The target is a type I restriction modification DNA specificity domain-containing protein from Pseudomonadota.

Target sequence: MSEQKIGLVPRLRFPEFREAGEWEETTLGQNLSRQPEYGINAPAVTYSDELPTYLRITDISDDGQIRQDQKVSIAKKITDENYLNAGDIVLARTGTSVGKAYKYRNEDGRLVFAGFLIRVRPDKSKINSELLFQFLSTGKYWRWVAFTSTRSGQPGINGTEYASLPIQLPPTLKEQEKIAACLSSLDTLIAAQAEKLNALKAHKKGLMQQLFPSPEIVSG

Starting nanobody, numbered sequentially along its chain: QVQLVESGGGLVQAGGSLRLSCAASGYSIDDYLIGWFRQAPGKEREGVAAMIVSLGYTLYADSVKGRFTISRDKGKNTVYLQMDSLKPEDTATYYCAAVSVLSPEEQKLHWGQGTQVTVSS

Co-folded model of the target and the binder:
């Protein structure tokens, strides 16, 4: 029997995509190039420019930035697979930080991620990494985090559970890139303010609600 | 890269109006978020208004809502700031700025050189 789909058309859409069709329901795991990966645990040591910078669950701010005032290093021998690469997103798996995300930025230097973080590697042929990162700020995502972290009987969200995260995607990568660029351009404009106004952040939230469709039923 | 030239500043009496222009060259304004900022002497720069040009979606600082209107003319590749009911506290150098919405990975804010607005009492 064919699945019945609810029409997933955003209330606001860039003109060049008006005829691109409905957004599609999928999962995070279906859009990764590899299974979610856990970080490594090793003792932190005093920060040194000559050692790998060690990214821990506590180093990620509420807005998904790395706190610069508490950097540490790891003195363990590290393979190339342990480093974050362009497009990688890490997700906090436990504690009060569960669900927090950081998208790797080259200007943050070489980073190795700790065991309470889970790396997801977006498949660039399926999903834009910045669009995924922006989705992880939506109310829909945070409601899923709240439900998932408590329903298992253990506090937190493991790699398999993150892979099950429902996401909604435009049918083309070009539309994904446009939405992502639009939202990141607002972040750039917000950062250019000498004083950050709550009104501008509220405008971004309203725009996200118009750009990301809200399905009414629970079905895949 | 996009080049921006502001114009339309000047001296105006309180209660008066001015229209600032931000003419873009090199790239279509449809590919940009374009905003207006202002800075008075001895004060910090503040955002005034912005537009996601291809969507026509506008944003305003609370201090200018109802008095200022951002608009676009795609044919002239220009964004405007219509400033009505001007007050002495609107006196500042006004800058337009643009950031591309073509790629989320290349987020660089491009500034014009600014135009002076002086509102006398």
């Amino acid at each position: 029997m064919s699945e019945q789909k609810i029409g997933l058309v955003p209330r606001l859409r860039f003109p060049e995509f008006r005829e691109a069709g409905e957004w599609e329901e999928t999962t995070l795991g279906q859009n990764l190039s590899r299974q979610p990966e856990y970080g490594i645990n090793a003792p932190a040591v005093t920060y040194s420019d000559e050692l790998p910078t060690y990214l821990r669950i506590t180093d990620i701010s509420d807005d998904g930035q790395i706190r610069q005032d508490q950097k540490v290093s790891i003195a363990k021998k590290i393979t190339d697979e342990n480093y974050l690469n362009a497009g990688d997103i890490v997700l906090a798996r436990t504690g009060t930080s569960v669900g927090k995300a950081y998208k790797y930025r080259n200007e943050d230097g070489r980073l190795v991620f700790a065991g309470f973080l889970i790396r997801v590697r977006p498949d660039k042929s399926k999903i834009n990494s910045e669009l995924l990162f922006q989705f992880l700020s939506t109310g829909k995502y945070w409601r899923w985090v709240a439900f998932t972290s408590t329903r298992s009987g253990q506090p937190g969200i493991n790699g398999t559970e993150y892979a099950s995260l429902p996401i909604q995607l435009p049918p083309t990568l070009k539309e994904q890139e446009k939405i992502a660029a639009c939202l990141s351009s607002l972040d750039t404009l917000i950062a250019a303010q000498a004083e950050k106004l709550n009104a501008l952040k509220a405008h971004k939230k309203g725009l996200m609600q118009q750009l990301f469709p809200s399905p009414e039923i629970v079905s895949g | 890269q996009v080049q921006l030239v502001e114009s339309g500043g000047g001296l105006v009496q309180a209660g008066g109006s001015l229209r600032l222009s931000c003419a873009a060259s090199g790239y279509s304004i449809d590919d940009y978020l374009i905003g207006w900022f202002r800075q008075a002497p001895g004060k910090e720069r503040e955002g005034v208004a912005a537009m996601i040009v291809s969507l026509g979606y506008t944003l305003y600082a609370d201090s200018v809502k109802g008095r200022f209107t951002i608009s676009r003319d795609k044919g002239k590749n220009t964004v405007y700031l219509q400033m009505d009911s001007l007050k002495p506290e609107d006196t500042a150098t006004y800058y337009c700025a643009a950031v591309s919405v073509l790629s989320p990975e290349e987020q660089k804010l491009h500034w014009g050189q600014g135009t002076q607005v002086t509102v006398s009492s």

All structures and binding outcomes here come from calculation, not from experiment.

Problem: Round 1 makes the swaps Leu33Phe+Ser54Phe in the binder's CDR1 and CDR2. How do the added aromatic rings fare?

Solution: They are predicted to impair binding severely, so the starting nanobody remains the working design. Leu33 rests against target Ser185, Leu186 and Leu189, while Ser54 only grazes target Phe14, Pro15 and Lys178. The variant cannot be placed reliably, perhaps because one or both rings lack room.

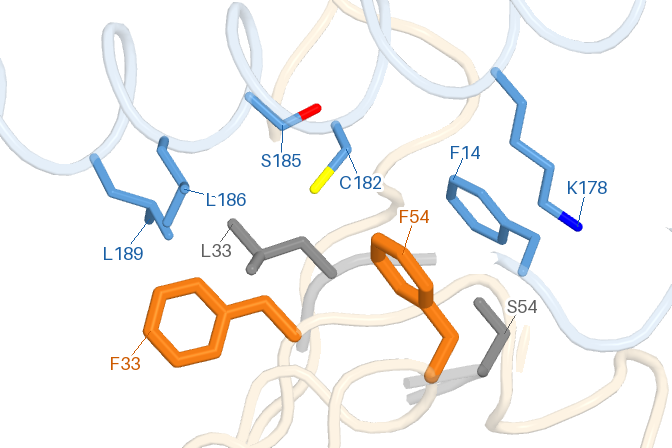
Leu33Phe+Ser54Phe near target Phe14, Lys178, Leu186 and Leu189, with old side chains gray, new ones orange and target residues blue. Each close-up shows one of several predicted models, with close polar atoms joined by dashes; the discussion ignores those that don't recur across predictions.

Problem: What follows from Leu59Asn+Val99Tyr, in CDR2 and CDR3, in round 2?

Solution: The calculation strongly disfavors the pair. Leu59 contacts target Leu186 and His203, and Val99 meets target Ser185 and Thr188. Asparagine is more polar than leucine and tyrosine much bulkier than valine, so either could spoil this packing, but no dependable pose emerges to show which.

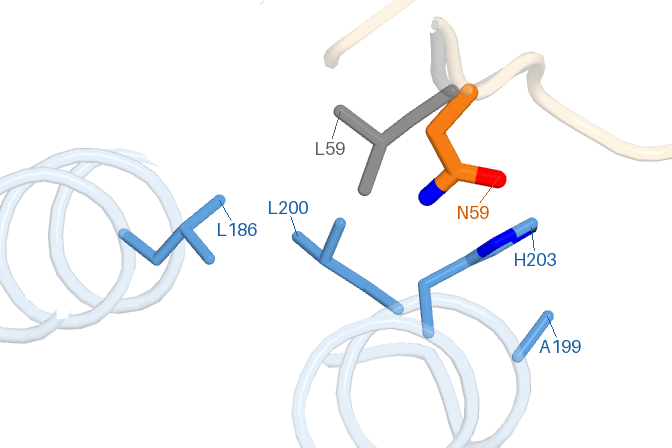
Leu59Asn, overlaid on the earlier pose, near target Leu186 and His203.

Problem: Round 3 tries Ile52Leu+Ser54Thr, both in CDR2. What is the effect?

Solution: These conservative swaps are predicted to be highly damaging. Ile52 sits against target Cys182, and the variant has no trustworthy placement. Leucine moves a branch point and threonine adds a methyl group, which suggests that side-chain shape matters in this part of the loop.

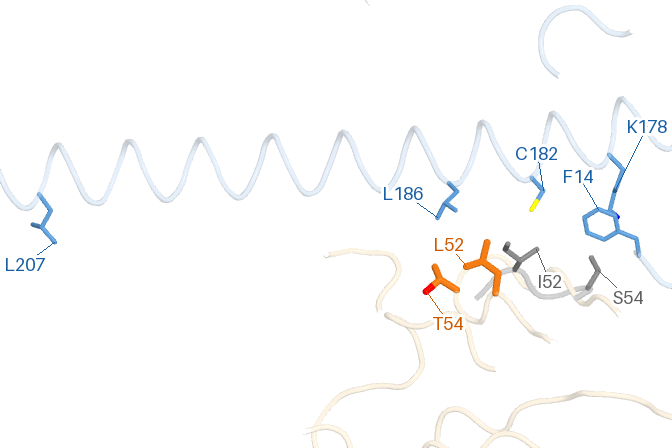
Ile52Leu+Ser54Thr beside target Phe14, Lys178 and Cys182.

Problem: How does the design respond in round 4 to Ile52Gly+Val99Glu, in CDR2 and CDR3?

Solution: Binding is predicted to diminish sharply. Glycine removes the side chain that meets target Cys182, and glutamate puts a charge where valine lies against target Ser185 and Thr188. Either loss of nonpolar packing might explain why no convincing complex forms in the model.

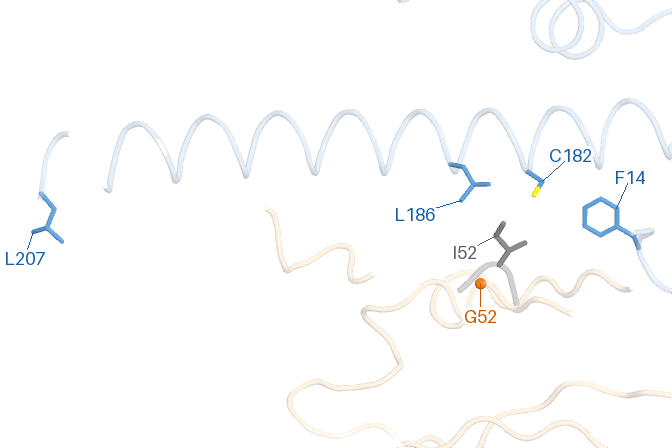
Ile52Gly with target Phe14, Cys182, Leu186 and Leu207.

Problem: Round 5 combines CDR2 and CDR3 swaps in Ile52Leu+Pro104Thr. What happens?

Solution: The combination is heavily disfavored by the calculation. Pro104 nestles against target Glu130, Ala180 and Ala181, and threonine trades its rigid ring for a polar side chain whose contacts cannot be assigned. Ile52Leu also appears in round 3, which makes it suspect, although it is never tested alone.

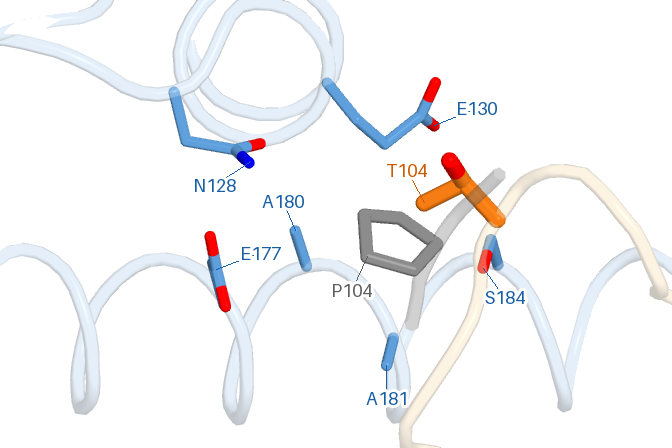
Pro104Thr, overlaid on the earlier pose, near target Glu130, Ala180 and Ala181.

Problem: What does Asp30Ser+Ser54Gly, in CDR1 and CDR2, do in round 6?

Solution: It is predicted to improve binding, and both swaps enter the working design. Asp30 only brushes target Lys178, and Ser30 has no lasting contact. Gly54 stays lightly in touch with target Phe14 and Pro15 but no longer reaches Lys178. Nearby, binder Ile52 gains packing against target Phe14. Glycine may let CDR2 settle against that ring, though neither swap can be credited separately.

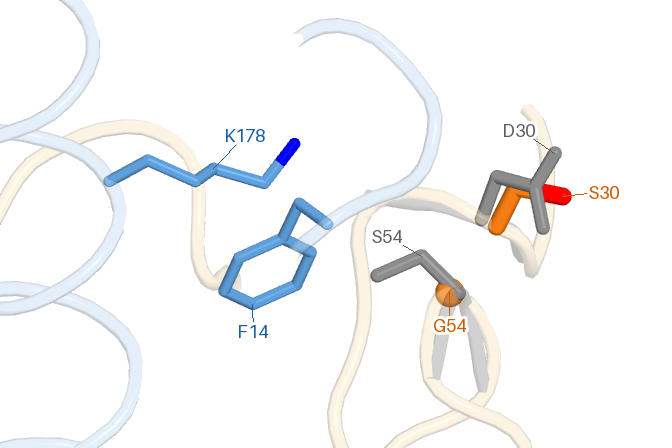
Asp30Ser+Ser54Gly with target Phe14 and Lys178.

Problem: Round 7 applies Val101Ala+Leu109Tyr to CDR3. What comes of shrinking one side chain and enlarging another?

Solution: The modelled interface deteriorates greatly. In the working design, Val101 contacts target Lys178, Ala181 and Cys182, and Leu109 leans on target Thr188. The variant adopts a different pose in which neither new residue holds a steady contact. Alanine may be too short for its site, or tyrosine too large.

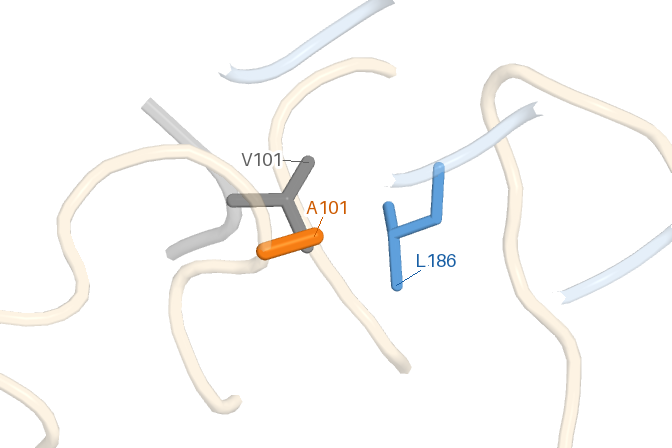
Val101Ala near target Leu186, with the old binder overlaid on the new pose.

Problem: Round 8 introduces Val101Ile+Pro104Val, also in CDR3. How does it compare with the working design?

Solution: The pair is predicted to boost binding and is carried forward. Ile101 keeps valine's contacts with target Lys178, Ala181 and Cys182 and also reaches Phe14. Val104 retains proline's packing against target Glu130, Ala180 and Ala181, while packing against Glu177 gives way to a backbone hydrogen bond. Isoleucine's extra carbon and valine's backbone NH, which proline lacks, could both contribute.

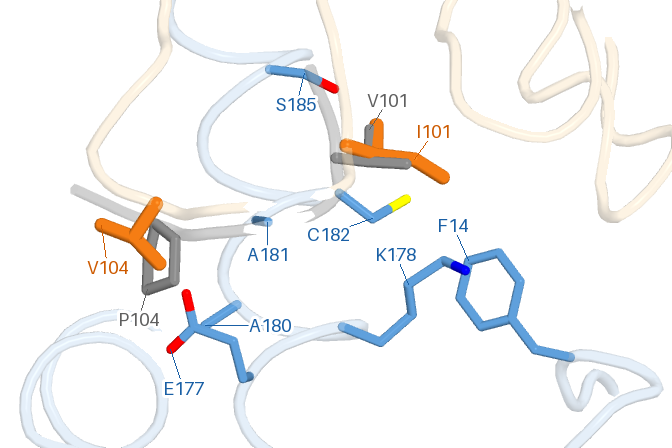
Val101Ile+Pro104Val among target Phe14, Glu177, Ala181 and Cys182.

Problem: The same positions change in round 9, with Ile101Val+Val104Leu. What is the result?

Solution: These swaps are predicted to impair binding, so the round 8 design stays. Back as valine, residue 101 loses target Phe14 and Ala181. Leu104 preserves the packing of Val104 but lacks its backbone hydrogen bond to target Glu177, and binder Gln107 trades a hydrogen bond to target Thr188 for one to Ser184. This supports the inference that the contacts gained in round 8 matter.

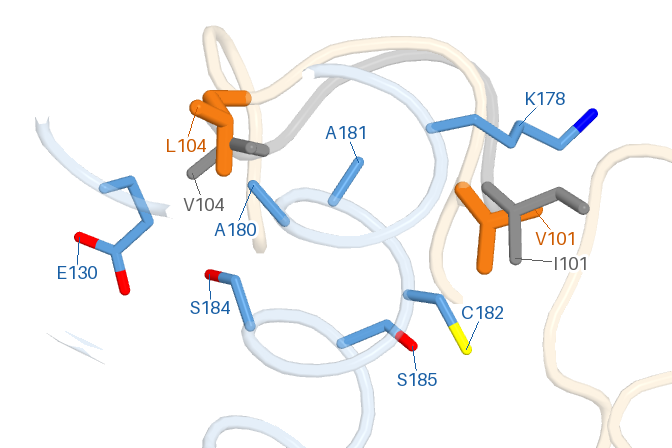
Ile101Val+Val104Leu beside target Glu130, Lys178, Ala181 and Cys182.

Problem: In round 10, how does CDR3 take Ser103Asn+Val104Arg?

Solution: The change is predicted to be very damaging. Ser103 skims target Glu177 and Ala181, next to the patch that Val104 covers. In the variant the pose shifts, neither new residue keeps a stable contact, and binder Gln107 loses its hydrogen bond to target Thr188. Despite the nearby glutamates, arginine may be too long for a patch built around alanines.

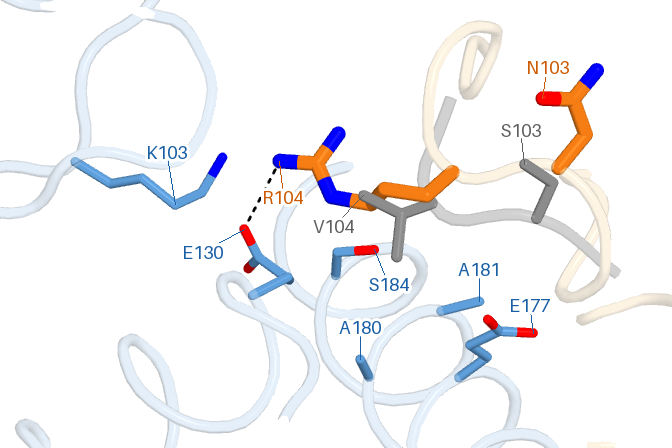
Ser103Asn+Val104Arg with target Glu130, Glu177, Ala180 and Ala181.

Problem: Round 11 adds positive charges to CDR2 and CDR3 through Leu55Lys+Ser100Arg. Which way does the prediction move?

Solution: Binding is predicted to diminish greatly. Leu55 lies along the target loop at Leu12, Arg13 and Phe14, while Ser100 just reaches target Ser185. Lysine might be repelled by target Arg13, and arginine might crowd the helix, but the variant's position is too uncertain to tell.

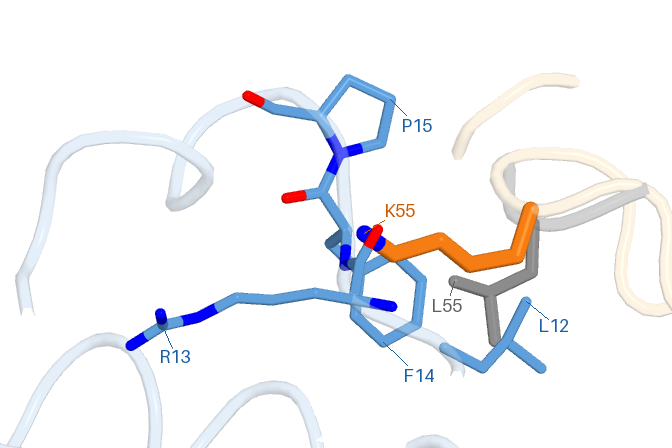
Leu55Lys, overlaid on the earlier pose, beside target Leu12, Arg13, Phe14 and Pro15.

Problem: What is the effect in round 12 of Ser103Asp+Gln107Asn, both in CDR3?

Solution: The modelled interface deteriorates badly. Gln107 fits against target Ser184 and Ser185 and hydrogen-bonds to Thr188 and the Ser185 backbone. Neither Asn107 nor Asp103 makes a persistent contact. Binder Leu55 also loses target Leu12, and Val104 its bond to target Glu177. The shorter amide may not reach its partners, and aspartate may be repelled by that glutamate.

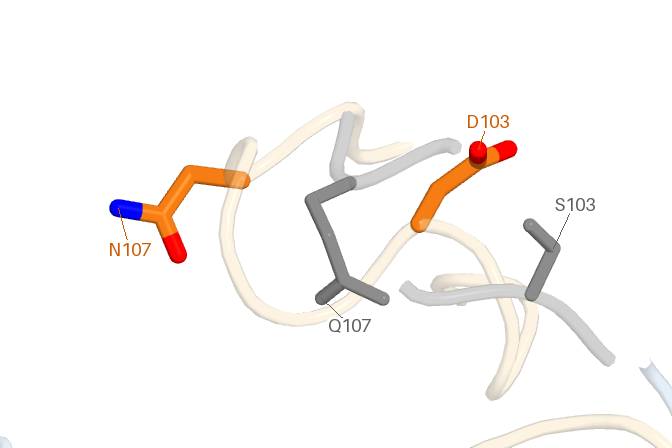
Ser103Asp+Gln107Asn, with the old binder overlaid on the new pose and no target residue close enough to draw.

Problem: Round 13 moves the CDR2 glycine along by one position with Gly54Val+Leu55Gly. How does that fare?

Solution: It is strongly disfavored by the calculation, which finds no reliable pose. Valine adds bulk beside target Phe14 and Pro15, while glycine strips away the side chain that covers target Leu12, Arg13 and Phe14. Crowding, lost packing or both could be responsible.

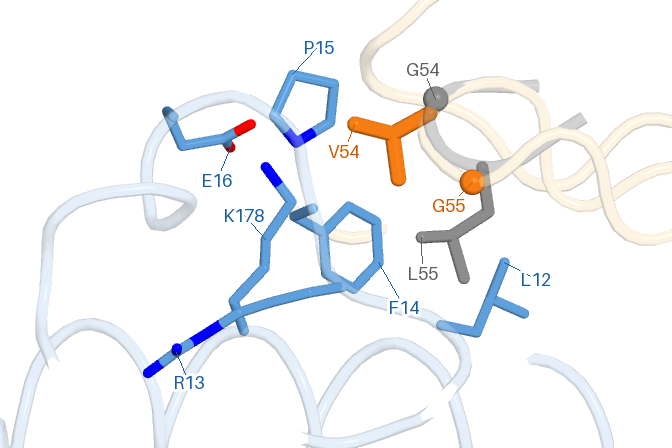
Gly54Val+Leu55Gly, overlaid on the earlier pose, near target Leu12, Arg13, Phe14 and Pro15.

Problem: What does Leu55Thr+Ser103Asp, in CDR2 and CDR3, bring in round 14?

Solution: The swaps are predicted to impair binding severely, leaving the working design unchanged. Threonine offers the target loop less nonpolar surface than leucine does, and aspartate again places a negative charge at a position near target Glu177. With no credible pose for the variant, both explanations remain inferences.

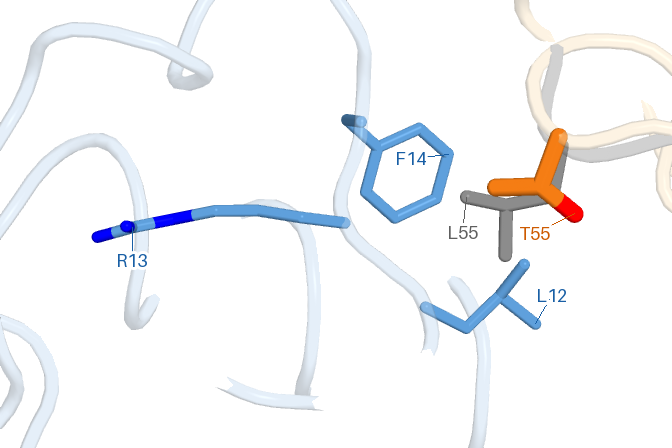
Leu55Thr, overlaid on the earlier pose, beside target Leu12, Arg13 and Phe14.

The best design overall is that of round 8, carrying Asp30Ser+Ser54Gly+Val101Ile+Pro104Val. The calculation favors it over the start by a wide margin, and its interface is predicted with moderate confidence.

Final sequence: QVQLVESGGGLVQAGGSLRLSCAASGYSISDYLIGWFRQAPGKEREGVAAMIVGLGYTLYADSVKGRFTISRDKGKNTVYLQMDSLKPEDTATYYCAAVSILSVEEQKLHWGQGTQVTVSS

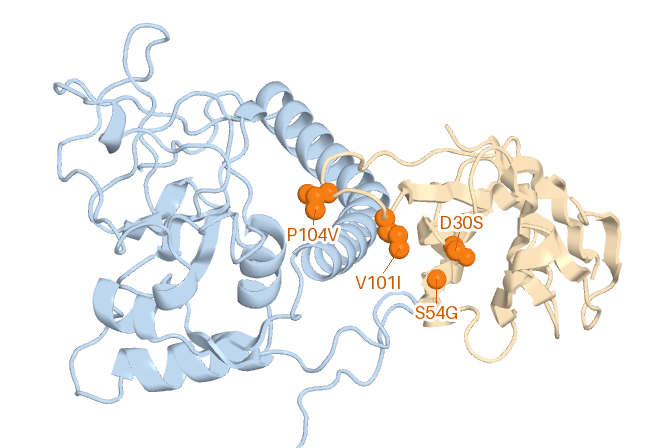
The final complex, with the target pale blue, the binder pale orange and the side chains that differ from the start as orange spheres.

Against this target, the predictions favor medium-sized aliphatic side chains fitted to the helical surface from Glu177 to Leu189 and to the loop around Phe14. Binder Ile52 and Ile101 each bridge target Phe14 and Cys182, Leu55 covers the loop, and Val104 combines compact packing with a backbone hydrogen bond to target Glu177. Further along, binder Leu33, Val99 and Leu109 supply packing, while the long amide of Gln107 provides hydrogen bonds. Framework Phe37 and Glu44 touch target Leu189 and Lys196 respectively, and CDR2 Tyr57 meets target Leu12, but their preferences are untested.

The favored designs have glycine at binder position 54, and every variant with a residue larger than serine there fares far worse in the calculation. The predictions also argue against aromatic rings at binder positions 33, 99 and 109, new charges at 55, 99, 100, 103 and 104, and shortened or reshaped side chains at 52, 55, 59, 101 and 107. Because every swap comes paired with another, these are patterns and not verdicts on single residues. Together they favor keeping the aliphatic packing and hydrogen bonds intact and extending them only in small steps.